# Minibinder design against a pyridoxamine 5'-phosphate oxidase domain protein

The target is a pyridoxamine 5'-phosphate oxidase N-terminal domain-containing protein from Sphaerotilaceae.

Target sequence: MSADLHLSKSDRDLLALFVGRHVASLGTLDEAGLPALSMVPFAVLIEAVGDSAGDSTGDSAGEVALVLHVSELAAHTRQMRREPRVALLVVAGDDAADTPQALPRVSLSATAVFLDAGTVGHAQARASYLARFPQSELMTQLPDFQFVALRPTAVRHVAGFGAALSVDPADLARVLRAAA

Starting minibinder: GEEEKKEYLDVARRVFEEVPEEEIRRVLKEWGYTDELIDVGLPVVREVLGKAEKGEEPNESYVLVVIKLALILIVSLGLNVPPDTVEAMKDLF

Predicted structure:
């Protein structure tokens, strides 16, 4: 048990979405620049500072990402390679509220980073993904699947009716670390 | 659901029956599969397809691998599978 020193009710609701929902809607751009949607399973990754192969900042004490495991055959994989700026939506189940406007949800803008096999970041992403989806172990060994880290750049959380706010990516990281 | 799973396994069965093993291996190596992985994977394909023919329930994770390998062959070799079926199979991944 962790003493969640700085988790508000809103923070707990936000955490509950990422812990309780295992799939999200992913928004990408197709070749013509038109929006495309797909459904993706995801896990939460806490990246280690200084060990990440893709660490271009170097001054954060660990970063938070959403990990996807995507097929080379899927359109969203090619789309993210061409245009890594993506959107992601996590929504509670239909029965979580009496009206659609009150459904808990979080919208993310993120940058997609493909993780190179043999790096610490790849190994960490694989471990986090398999902790959530242990049935995928065989699939994660196939060379035509890739791990992608979605690094948040903007977060909008709606906890319920009239309870909407922007969440700094650093605050999202703090909230998600509380579950780790 | 169950009916789509049976349909996709039927497609996979026809693919693995029609494509010679040496061509299967060549295509999979082009996609980065090692000889060791292929040597493990092809018996899994035979087991899953054999269980499906007998009406037995194959391991779900193995079913997805078989469908994935069939898709690689379909796309790489331009096999004659209805485009809507190919897209539906891709949606599993």
């Amino acid at each position: 048990m962790s003493a969640d020193l700085h988790l508000s009710k809103s923070d707990r609701d936000l955490l509950a979405l990422f812990v309780g929902r295992h799939v999200a809607s992913l928004g990408t751009l197709d070749e013509a620049g038109l929006p495309a949607l797909s459904m993706v399973p995801f896990a939460v990754l806490i990246e280690a500072v200084g060990d990440s192969a893709g660490d271009s900042t170097g001054d954060s004490a660990g970063e938070v990402a959403l990990v996807l495991h995507v097929s080379e055959l899927a359109a969203h994989t090619r789309q993210m390679r061409r245009e890594p700026r993506v959107a992601l939506l996590v929504v509670a189940g239909d029965d979580a509220a009496d009206t659609p406007q009150a459904l808990p949800r979080v919208s993310l803008s993120a940058t997609a980073v493909f993780l190179d096999a043999g790096t610490v970041g790849h190994a960490q992403a694989r471990a986090s993904y398999l902790a959530r989806f242990p049935q995928s172990e065989l699939m994660t060994q196939l060379p035509d699947f890739q791990f992608v880290a979605l690094r948040p750049t903007a977060v909008r959380h709606v906890a319920g009716f009239g309870a909407a706010l922007s969440v700094d990516p650093a605050d999202l990281a703090r909230v998600l670390r509380a579950a780790a | 659901g169950e009916e789509e799973k049976k349909e996709y396994l039927d497609v996979a069965r026809r693919v693995f029956e029609e494509v010679p093993e040496e061509e299967i291996r060549r295509v999979l190596k082009e996609w980065g599969y090692t000889d060791e992985l292929i040597d493990v994977g092809l018996p899994v394909v035979r087991e899953v397809l054999g269980k499906a023919e007998k009406g037995e329930e194959p391991n779900e994770s193995y079913v997805l691998v078989v469908i994935k390998l069939a898709l690689i062959l379909i796309v790489s070799l331009g096999l004659n599978v209805p485009p809507d079926t190919v897209e539906a199979m891709k949606d599993l991944f």

All structures and outcomes here are computed by a structural model, so they are plausible predictions that no experiment has checked.

## Binder helices 2, 3 and 5

Round 1 tries W31R, in the binder's helix 2, and predicted affinity stays about level with that of the starting design, which serves as the reference. The tryptophan lies against target Leu73 and Asp144, whereas the arginine only grazes target Pro143. Binder Tyr33 also stops resting on Asp144, while binder Leu37 and Val65 pick up target Gln141 and Met139, respectively. These gains may offset the losses. The mutation is not kept.

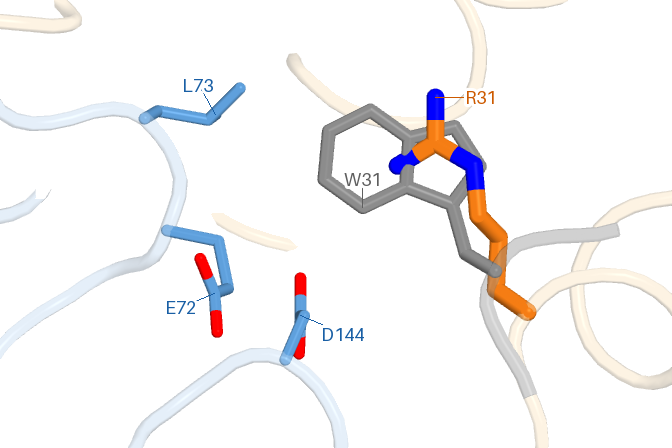
W31R is shown with target Glu72, Leu73 and Asp144, with the old side chain in gray, the new one in orange and target residues in blue. Here and below, any dashes link polar atoms that lie close in one sampled model; the text follows the consensus of the predictions, so the two can differ.

In round 2, G41L in helix 3 makes the modelled interaction much stronger. Glycine has no side chain and makes no lasting contact, but leucine reaches target Leu138 and Leu142. Binder Leu37, Val44 and Val65 also settle against target Gln141, Leu138 and Met139, respectively, although binder Phe93 leaves Met139. The leucine probably fills a gap beside a hydrophobic patch and shields it from water, and it should suit a helix better than glycine does. This design becomes the reference.

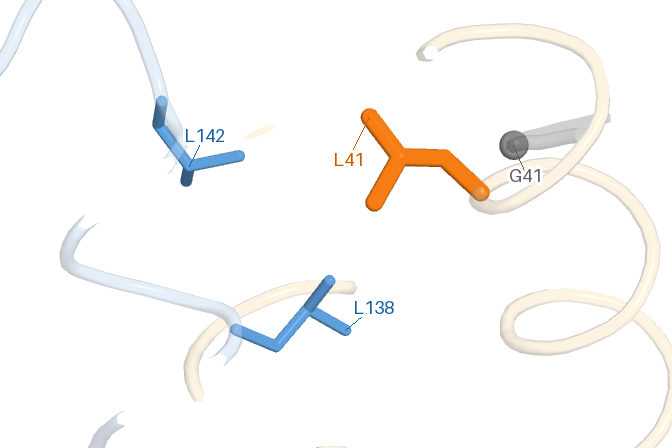
G41L is shown with target Leu138 and Leu142.

Round 3 brings in V40T/K90I, and the design is predicted to bind better. Binder position 40, in helix 3, only brushes target Leu138 with either side chain. In helix 5, Lys90 hardly reaches target Leu73, while Ile90 sits against it. Covering that leucine with a nonpolar side chain is a plausible source of the gain, but neither mutation is tested alone. Both are carried into the reference.

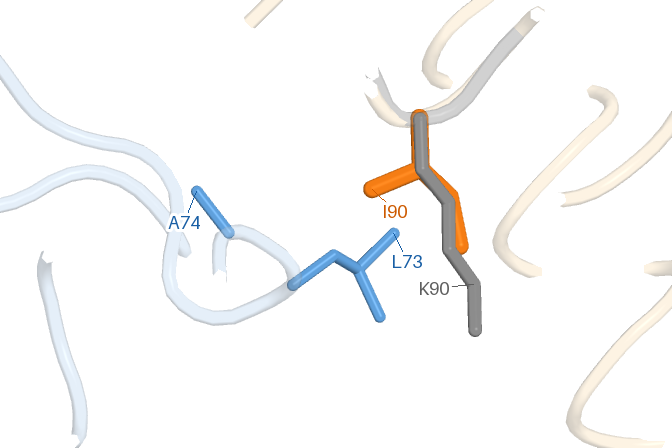
K90I is shown with target Leu73 and Ala74.

Round 4 returns to W31R, now on the updated reference, and predicted affinity falls. This time the arginine forms a salt bridge with target Asp144, in place of the tryptophan's contacts with Leu73 and Asp144. Binder Lys68 loses its own bridge to Asp144 and its contact with Leu73, and both it and binder Ile72 now simply lean on the aspartate. The bridge thus seems only to change partners while Leu73 loses cover. Together with round 1, this suggests that the cost of replacing the ring depends on the surrounding residues. Trp31 stays.

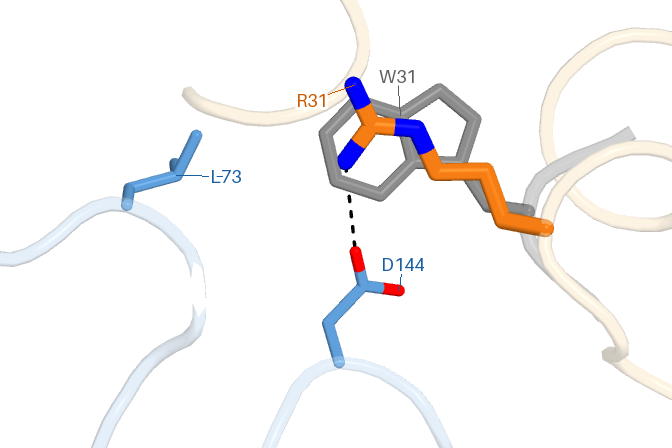
W31R is shown with target Leu73 and Asp144.

With L41P, in round 5, the binder is predicted to bind far more weakly. Proline holds neither of the leucine's partners, target Leu138 and Leu142. Binder Leu37 also comes away from target Gln141, and binder Tyr33 no longer lies against target Asp144, although binder Lys68 and Ile72 now do. Like glycine, proline appears too short to reach the hydrophobic patch, and its lack of a backbone NH may distort helix 3 as well. The reference keeps Leu41.

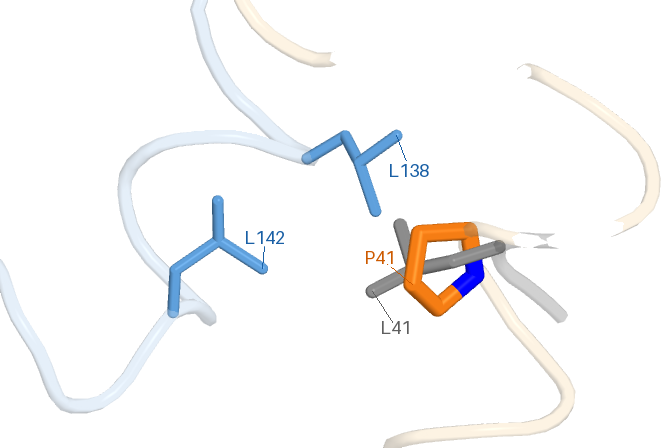
L41P is shown with target Leu138 and Leu142.

## Around target Leu138 and Gln135

Round 6 tests V44I, which leaves the modelled interaction essentially unchanged. Binder Val44 rests on target Leu138, and isoleucine, despite its extra carbon, touches it only lightly. The added bulk seems to find nothing useful to fill, and valine is retained.

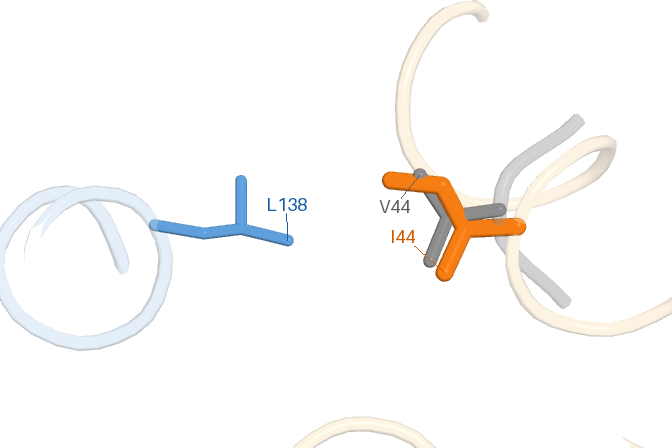
V44I is shown with target Leu138.

Y62F follows in round 7, and the design is predicted to bind about as well as the reference. At this position in the binder's helix 4, both aromatic rings lie against target Leu138. The tyrosine hydroxyl therefore appears to add little to the interface. The mutation is set aside.

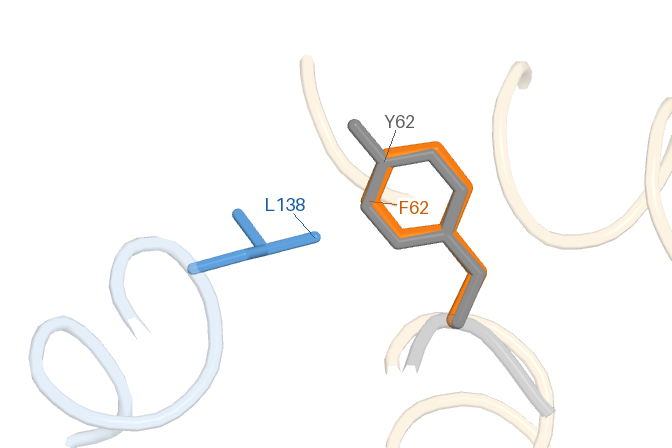
Y62F is shown with target Leu138.

In round 8, S61N makes no clear difference to predicted affinity. Binder Ser61 touches target Gln135 and hydrogen-bonds to its backbone. Asparagine keeps the contact but not the bond, which suggests that the bond is worth little, perhaps because water can satisfy the same groups. Ser61 remains.

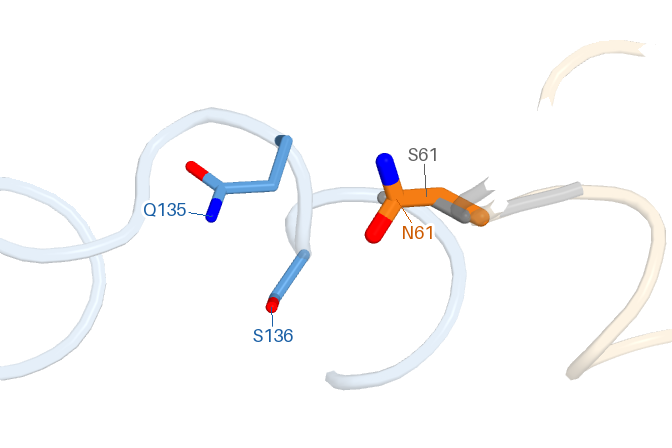
S61N is shown with target Gln135 and Ser136.

## Around target Leu142, Asp144 and Phe145

Round 9 introduces K68I in helix 4, and the binder is predicted to bind more tightly. The lysine hydrogen-bonds to target Ser71, forms a salt bridge with Asp144 and lies along Leu73 and Phe145. Isoleucine keeps only the contact with Phe145, so the contacts alone do not explain the gain. One possibility is that stripping water from the lysine's charge costs more than its polar bonds repay, while a compact nonpolar side chain meets the aromatic ring without that penalty. Ile68 joins the reference.

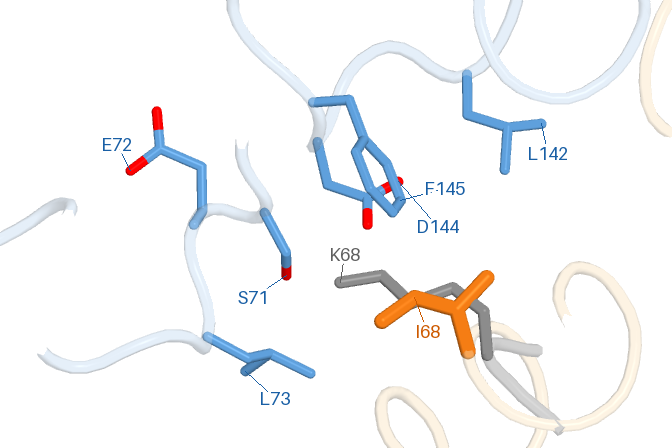
K68I is shown with target Ser71, Leu73, Asp144 and Phe145 among its neighbours.

Round 10 makes the mutation Y33L, in a binder loop, and predicted affinity falls sharply. The tyrosine spans target Leu142, Pro143 and Asp144 and hydrogen-bonds to the aspartate. Leucine reaches only Pro143, and binder Phe93 also loses touch with target Ser71. This target loop seems to need a broad ring with a polar tip, though the round cannot separate the ring's role from the hydroxyl's. Tyr33 is kept.

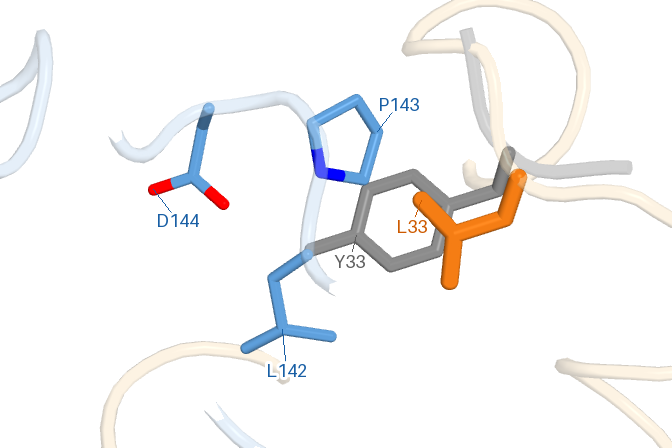
Y33L is shown with target Leu142, Pro143 and Asp144.

Under V65T/I68K, in round 11, the modelled interaction gets much weaker. Binder Val65 nestles among target Leu138, Met139 and Leu142, whereas threonine meets only Leu138. Lys68 recovers all its earlier contacts, including the hydrogen bond to target Ser71 and the salt bridge with Asp144. Undoing round 9 likely accounts for part of the loss. The drop is larger than that round's gain, which suggests that a hydroxyl among three nonpolar side chains is costly too, although V65T is not tried alone. Neither mutation is adopted.

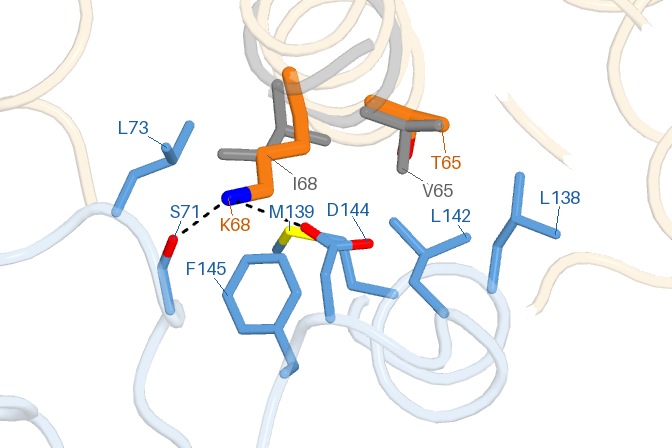
V65T/I68K is shown with target Ser71, Leu73, Leu138, Met139, Leu142, Asp144 and Phe145.

## Binder helices 3 and 4

Round 12 tries V44N, and the design is predicted to bind worse. Asparagine gives up the valine's contact with target Leu138. Binder Leu37 also parts from target Gln141, binder Leu41 parts from target Leu142, and binder Ser61 loses its bond to the backbone of target Gln135. Since isoleucine is tolerated here even with little contact, the problem is probably a polar amide unsettling the hydrophobic cluster around it. The reference keeps Val44.

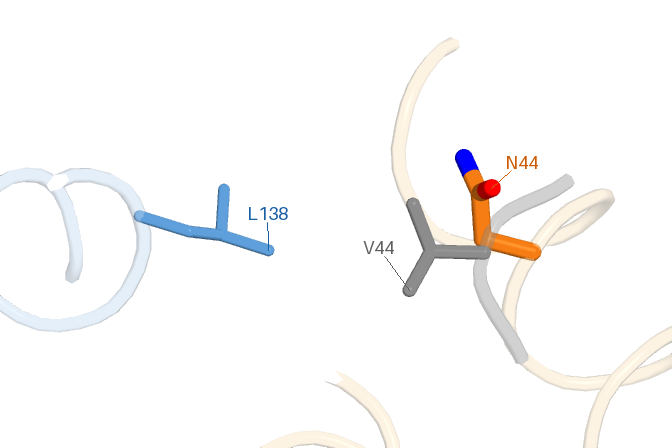
V44N is shown with target Leu138.

For V75K, in round 13, predicted affinity holds roughly steady. Binder Val75, in helix 4, has no consistent partner on the target, while the longer lysine reaches target Leu73. A flexible, charged side chain probably gains too little from touching a leucine to matter. The mutation is dropped.

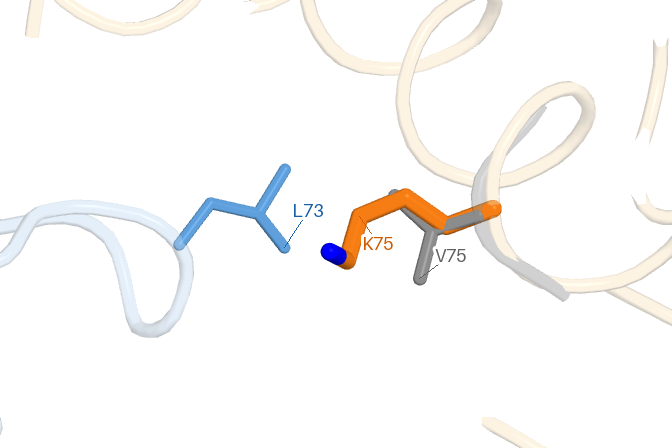
V75K is shown with target Leu73.

Round 14 tests S61A, and the modelled interaction is about as strong as before. Alanine still touches target Gln135 but has no hydroxyl to bond with its backbone. This agrees with round 8: two different replacements give up the hydrogen bond at no evident cost. The reference is left as it is.

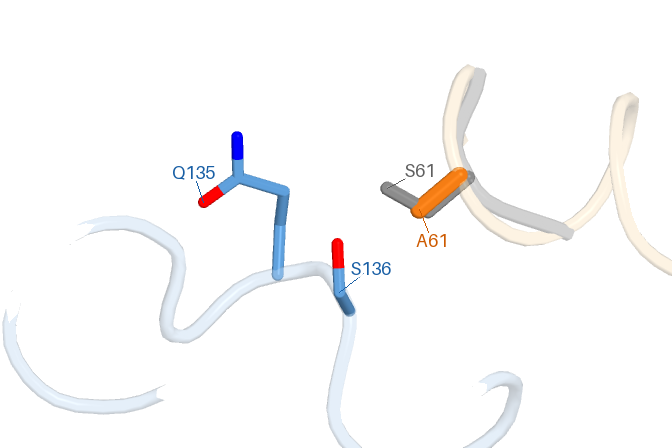
S61A is shown with target Gln135 and Ser136.

With I72L, in round 15, the binder is predicted to bind neither better nor worse. Binder Ile72 lies against target Asp144, and leucine keeps that contact while adding target Leu73. The two side chains match in size and hydrophobicity, so the extra contact may bury little new surface. Ile72 stays.

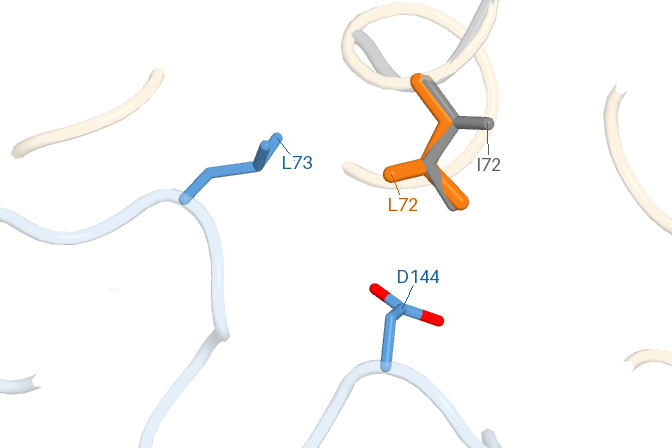
I72L is shown with target Leu73 and Asp144.

## What the target wants from a binder

The best design is the reference from round 9, carrying V40T/G41L/K68I/K90I. It is predicted to bind far more tightly than the starting design, and its interface is modelled with confidence.

Final minibinder: GEEEKKEYLDVARRVFEEVPEEEIRRVLKEWGYTDELIDTLLPVVREVLGKAEKGEEPNESYVLVVIILALILIVSLGLNVPPDTVEAMIDLF

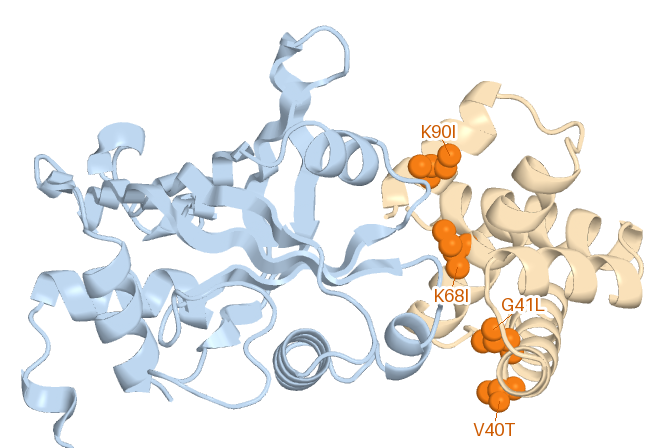
The final complex is shown with the target in pale blue, the binder in pale orange and the side chains that differ from the start as orange spheres.

The predictions favor nonpolar cover for the patch formed by target Leu138, Met139 and Leu142. Binder Leu41 is the clearest contributor, supported by Val44, Val65 and an aromatic ring at position 62. Along the target loop from Leu142 to Asp144, they favor binder Tyr33, with its ring and hydrogen bond, and Trp31 beside it.

Against target Phe145, isoleucine at binder position 68 is preferred to lysine. Binder Ile90 covers target Leu73, although its benefit is seen only together with Thr40. Binder Leu37, Leu64, Leu71 and Phe93 also make contact but are never varied. Positions 61, 72 and 75 accept the replacements tried without benefit.

The predictions argue against glycine or proline at binder position 41, leucine at 33, and polar side chains at 44 and probably 65. They also discourage trading nonpolar contact for a salt bridge to target Asp144, since at both positions 31 and 68 the uncharged residue is predicted to bind better than the one forming the bridge.